The target is a DUF2513 domain-containing protein from Limnobaculum, possibly just one domain of it, and the binder is a nanobody.

Target sequence: MRRAMKRDLELLEVILSKVEQQPQGAPFITNKDFPNRDPALVAAHIQLLCDKHYIMAAQNGDDKWSISRITFDGYDYLELLRESTLT

Starting nanobody, numbered sequentially rather than by an antibody scheme: QVQLQESGGGLVQPGGSLRLSCAASGDIPDSAIMGWYRQAPGHQRELVAVKMGELRINYTESVKGRFTISRDNARKMVYLQMNSLKPEDTAVYYCNAIDLERGEGPREKIEYWGQGTQVTVSS

Predicted structure:
Amino acid sequence: MRRAMKRDLELLEVILSKVEQQPQGAPFITNKDFPNRDPALVAAHIQLLCDKHYIMAAQNGDDKWSISRITFDGYDYLELLRESTLT
Amino acid sequence: QVQLQESGGGLVQPGGSLRLSCAASGDIPDSAIMGWYRQAPGHQRELVAVKMGELRINYTESVKGRFTISRDNARKMVYLQMNSLKPEDTAVYYCNAIDLERGEGPREKIEYWGQGTQVTVSS
């Protein structure tokens, strides 16, 4: 059994930032596009963002999530995350 | 129901070290952004260090290289290791927690503060 997932605000910010920076027409970001992170943990965090309606994403099989866009509220949340660590 | 309690302050000579501890009790999420602030008499409270997640750490310029923030989520503890202390580091040091998950919208944060611990660096 994997250890219990804990919420990681840094990972939420990393996910949102990567989607924000995606060029028009590029393939959707997936949970497997984060090479320094466990894809299962990324998938869990993508689902958390979906639960809050901060992103639009779809599950493609048991272990793949694709993100199509950030919502208006998702951009607001990204700004809050960034502001909360400024000196 | 969230409480933050600092400890480890005291009197130390210039060049000395102290380690501040912050015990979190109650319903603080492991995801909370944890930080240390300080306030000297006649000055505004200022950020000293802040930590979000495992890798996102910021320090105010005057303490970089001397202070280290760390966190033990299992024990619900946050630490500030203060080395090479100077008289200008004399202040009350406050632990801070910011919860960005349990607000009622994408712009709401919930903020908690400790009561503070005095650090005095004798000249």

The target's site is mostly helical, taking in L9, E10, L12, E13, V14, K52 and a stretch from D73 to T85, with loop residues K6 to D8, Y54, L86 and T87 alongside. Every structure and outcome here is computed, and nothing is measured in a lab. Each step changes the reference, the best design so far.

Problem: In the nanobody's CDR3, I98 grazes target S84, while P106 rests against target Y54, D73, D76 and Y77. What follows from I98R and P106T?

Solution: Predicted affinity falls, and no reliable pose emerges. Proline may both fit this patch and stiffen the loop, though the new arginine could also be responsible.

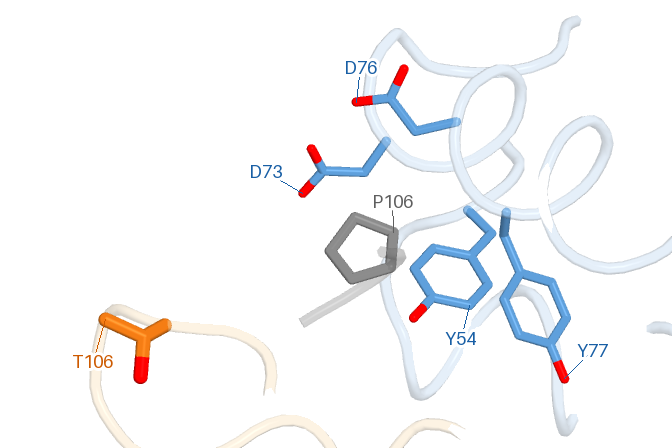
P106T overlaid on the earlier pose by target Y54, D73, D76 and Y77, with the old side chain gray, the new orange and target residues blue. In every panel, a dashed line is a polar contact in that particular model; the text counts only contacts that most of the models share.

Problem: G53 in CDR2 just brushes target E10, and P106 sits on the target's Y54 and Y77 patch. How do G53K and P106I fare?

Solution: The pair is computed to be unfavorable, leaving the pose uncertain. Isoleucine is nonpolar but lacks proline's ring, which may matter. Lysine's share is unknown.

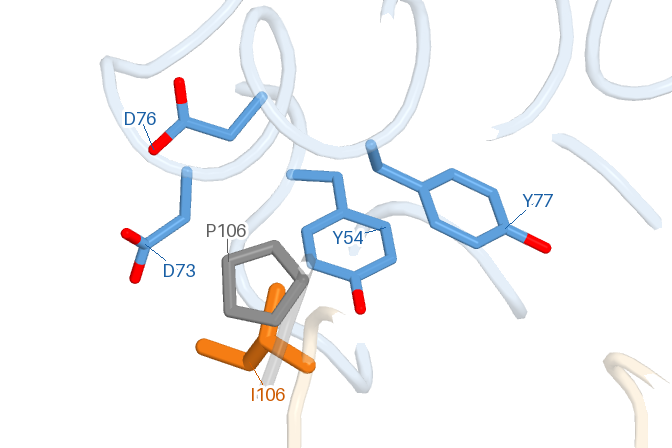
P106I beside target Y54, D73, D76 and Y77.

Problem: Binder V50 touches target T85, G53 lies near E10, and E101 forms a salt bridge with R7. What do V50T, G53N and E101I do?

Solution: Predicted binding is improved, and this becomes the reference. T50 only grazes target T87, N53 hydrogen-bonds to E10, and I101 packs against R7 and L9. Nonpolar contact and a new hydrogen bond may together outweigh the lost bridge.

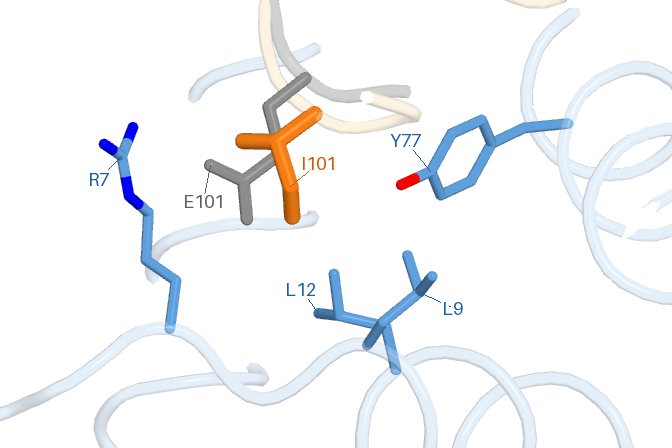
E101I among target R7, L9, L12 and Y77.

Problem: Binder G105 skims target Y54, P106 occupies the tyrosine patch, and E108 skims L80. What comes of G105R, P106L and E108L?

Solution: The predicted loss is large, with no dependable pose. Removing neighboring glycine and proline residues plausibly reshapes the loop.

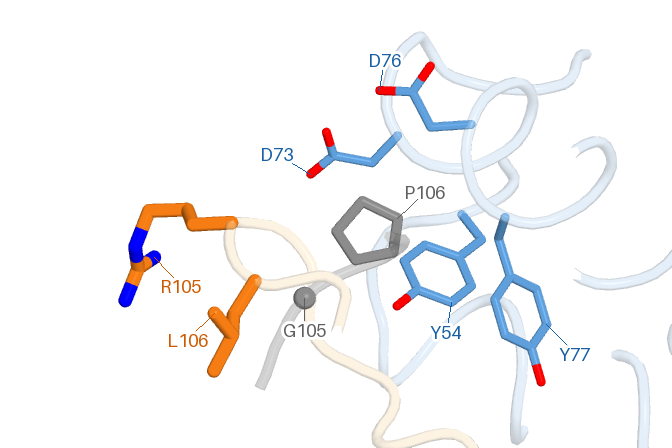
P106L and G105R overlaid on the earlier pose, near target Y54, D73, D76 and Y77.

Problem: Binder R56 bridges to target E10 and E13. L100 nestles among target L9, L80, L81 and S84, its backbone bonding to Y77. What about R56S with L100D?

Solution: Predicted affinity falls sharply, and the model cannot settle on a pose. Serine cannot form salt bridges, and aspartate would bury a charge among leucines. Either could be costly.

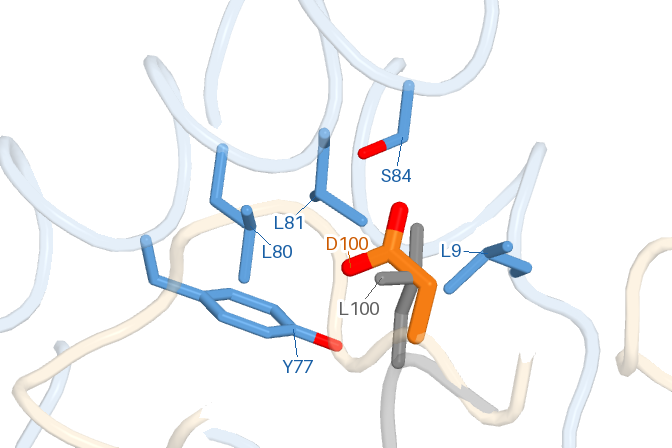
L100D overlaid on the earlier pose, among target L9, Y77, L80, L81 and S84.

Problem: Binder N58 touches target T87, and R107 pairs with D76. How do N58H and R107F compare?

Solution: They are expected to reduce affinity. H58 makes no lasting contact, and F107 meets D76 without a salt bridge. Binder R56 also loses its bridge to E10. These losses seem to outweigh new backbone bonds to target K52.

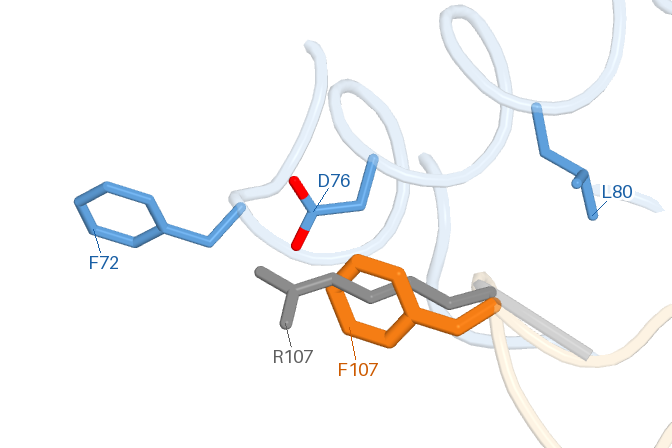
R107F near target F72, D76 and L80.

Problem: In CDR1, S31 lightly touches target R7 and L9, while I33 contacts L9 and S84. What happens with S31F and I33L?

Solution: A large predicted gain makes this the reference. F31 lies against target R7, and L33 against T85. Binder I101 now reaches L12, and both it and G103 make backbone hydrogen bonds to K52. An aromatic ring suits arginine's flat, charged end, which may contribute, but the two changes share the credit.

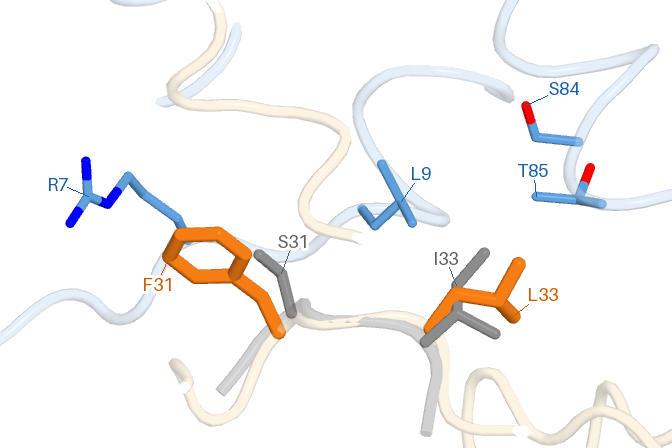
I33L and S31F with target R7, L9, S84 and T85.

Problem: Binder E54 and L55 now make no consistent target contact. What is the effect of E54S and L55S?

Solution: They are expected to enhance affinity and are carried forward. S54 hydrogen-bonds to target E10, while N53 gives up that bond and S55 grazes E10. Framework L47 gains contact with target L86. A small hydroxyl probably suits this acidic neighbor better than another negative charge.

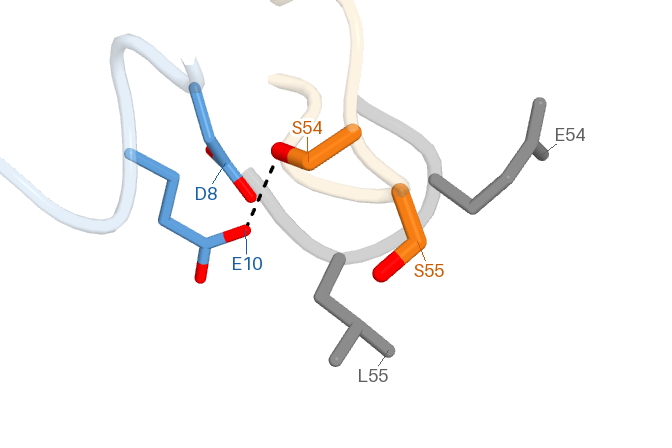
E54S and L55S near target D8 and E10, with the old binder overlaid on the new pose.

Problem: Binder F31 leans on target R7, and K109 brushes L80 and S84. Where do F31Q and K109T lead?

Solution: Predicted binding is greatly reduced, and the pose is unresolved. Since K109 contributes little contact, losing the ring is the likelier cause.

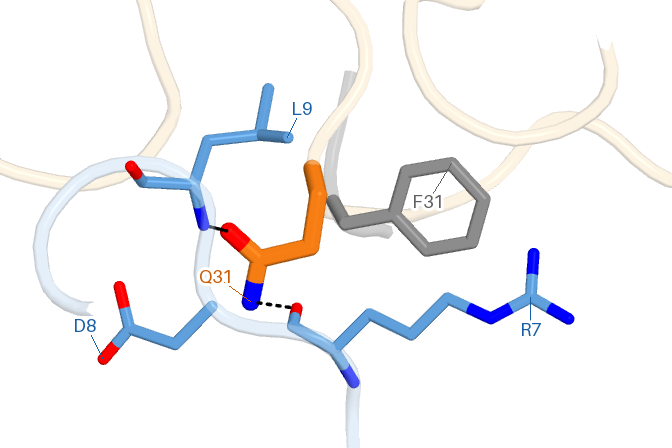
F31Q beside target R7, D8 and L9.

Problem: Binder I101 contacts target R7, L9 and L12 and bonds to K52 through its backbone. R102 only skims R7 and K52. How do I101D and R102F fare?

Solution: The pair is computed to be strongly unfavorable, with no trustworthy pose. Aspartate probably fits poorly against the leucines, although R102F may add to the cost.

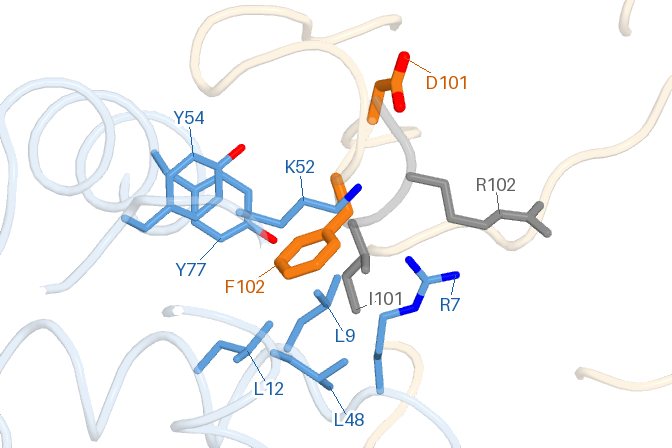
R102F and I101D among target R7, L9, L12, L48, K52, Y54 and Y77.

Problem: Binder L33 sits against target S84 and T85, and G103's backbone bonds to K52. What do L33F and G103E bring?

Solution: They bring a large predicted loss and an uncertain pose. Phenylalanine may be too bulky here, or the loop may need glycine's flexibility.

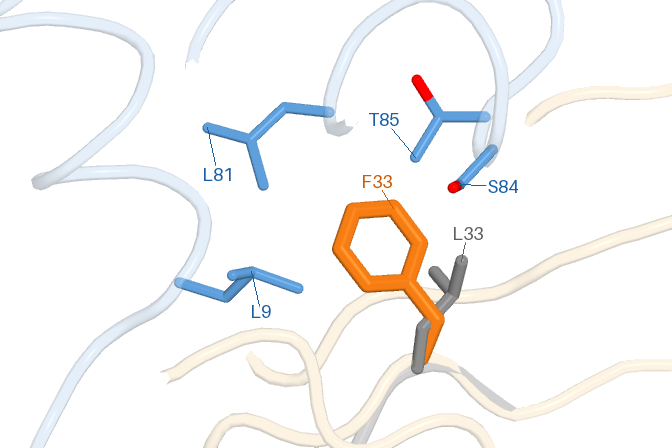
L33F overlaid on the earlier pose, by target L9, L81, S84 and T85.

Problem: Binder R56 pairs with target E10 and E13, Y59 grazes L86, and R102 grazes R7 and K52. What follows from R56Y, Y59L and R102Q?

Solution: Predicted affinity drops steeply, and no firm pose appears. Tyrosine, like serine earlier, cannot balance the glutamates' charge, making R56Y the leading suspect.

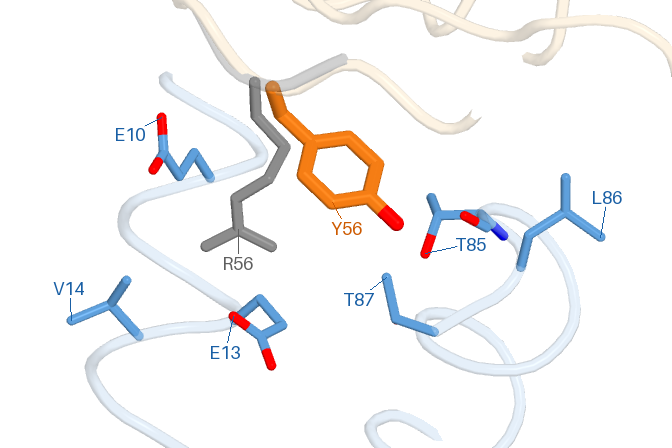
R56Y overlaid on the earlier pose, near target E10, E13, V14, T85, L86 and T87.

Problem: Binder F31 packs against target R7, and R102 lies near R7 and K52. What happens with F31S and R102F?

Solution: Predicted binding is much reduced. S31 still touches R7, F102 finds no stable partner, and I101 loses its bond to K52. Serine probably covers too little of the arginine. A pose survives here with R102F, hinting that I101D drove the earlier loss of pose.

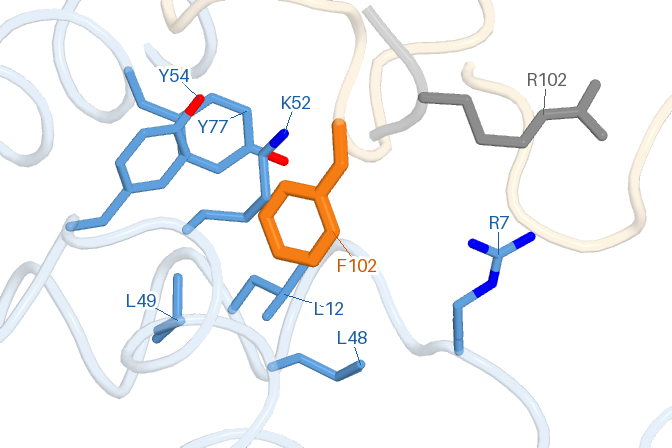
R102F near target R7, L12, L48, L49, K52, Y54 and Y77.

Problem: Binder F31 contacts target R7, and L33 contacts S84 and T85. With S54 and S55 in place, what do the reversions F31S and L33I do?

Solution: Predicted affinity falls a long way. S31 only brushes R7 and L9, while I33 meets L9 and S84. Binder L47, I101 and G103 lose their respective contacts with target L86, L12 and K52, suggesting that the CDR1 pair helps seat the wider interface.

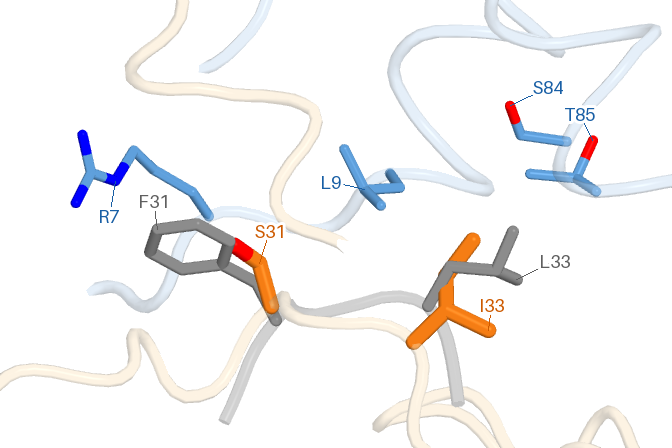
L33I and F31S with target R7, L9, S84 and T85.

Problem: Binder M52 spans target L9, E10 and T85, and F31 rests on R7. What about F31S with M52F?

Solution: The result is a large predicted loss. Both new residues keep those partners, but binder R56 loses its bridge to E10 and I101 its bond to K52. Every variant that gives up F31 fares much worse, so M52F need not be the cause.

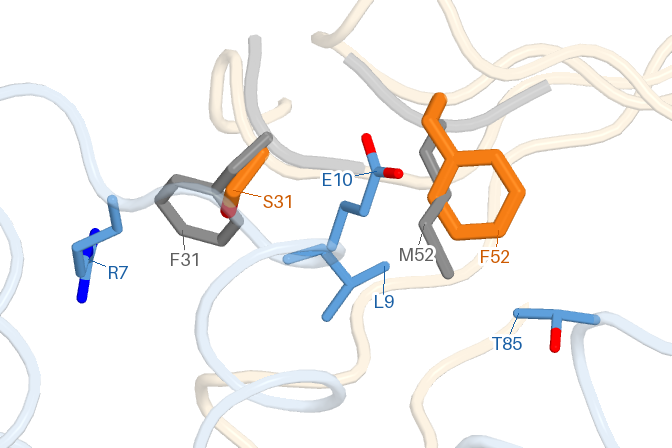
M52F and F31S beside target R7, L9, E10 and T85.

Problem: Binder S54 hydrogen-bonds to target E10, N58 bonds to the backbone of T85, and Y59 skims L86. How do S54T, N58F and Y59L compare?

Solution: The set is computed to be unfavorable. T54 keeps the bond to E10 but packs less, F58 moves onto L86, and L59 has no regular contact. Phenylalanine cannot replace asparagine's hydrogen bond, a possible source of the loss.

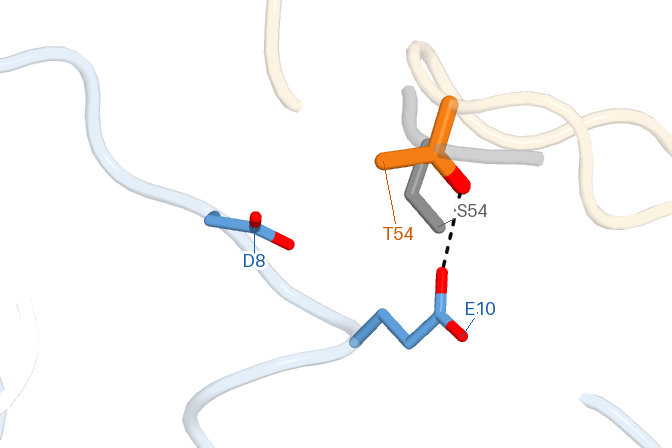
S54T near target D8 and E10.

Problem: Binder S54 bonds to target E10, while I101 fits against R7, L9 and L12. What comes of S54V and I101L?

Solution: They are expected to reduce affinity greatly. V54 merely grazes D8 and E10, L101 trades L12 for L48, and binder G103 loses its bond to K52. The missing hydroxyl or altered branching may be responsible, despite new bonds from binder S55 and R56 to E10.

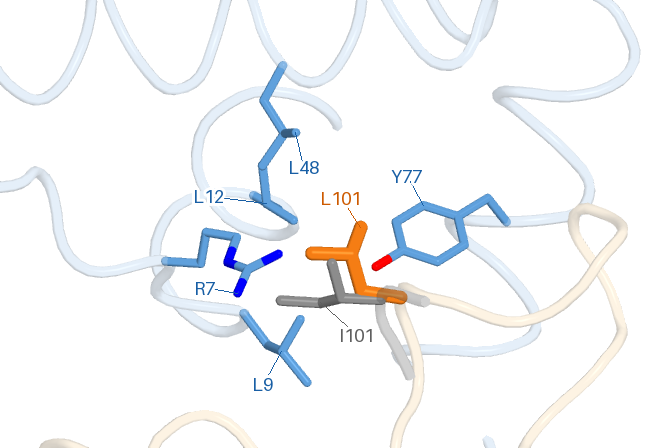
I101L among target R7, L9, L12, L48 and Y77.

The best design carries S31F, I33L, V50T, G53N, E54S, L55S and E101I. Its predicted binding is greatly improved over the start, with a confidently modelled interface.

Final sequence: QVQLQESGGGLVQPGGSLRLSCAASGDIPDFALMGWYRQAPGHQRELVATKMNSSRINYTESVKGRFTISRDNARKMVYLQMNSLKPEDTAVYYCNAIDLIRGEGPREKIEYWGQGTQVTVSS

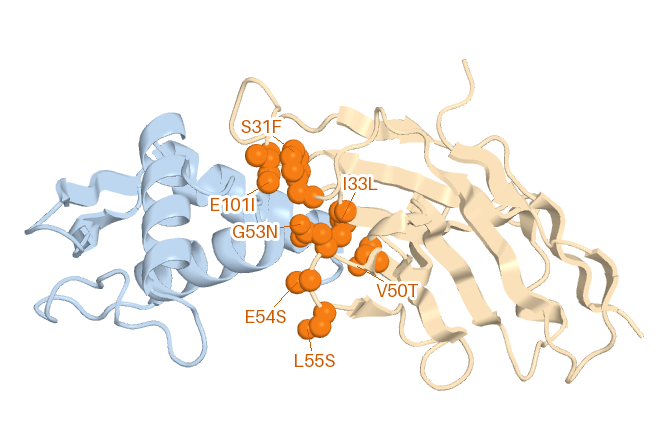
The final complex, with the target pale blue, the binder pale orange and side chains that differ from the start as orange spheres.

Since changes always come in groups, lessons about single positions remain inferences. The predictions favor nonpolar side chains over the target's leucines: L100 against L9, L80 and L81, and I101 against L9 and L12. They also favor aromatic F31 on target R7, L33 by S84 and T85, and P106 on the Y54 and Y77 patch, with G103 bonding to K52.

Around that core, the target's acids appear to want hydrogen-bond donors and positive charge: S54 at E10, R56 at E10 and E13, and R107 at D76. Binder N58 supplies a bond to the backbone of target T85. The predictions argue against aspartate at binder positions 100 or 101, extra bulk at 33, and replacing F31, R56 or P106.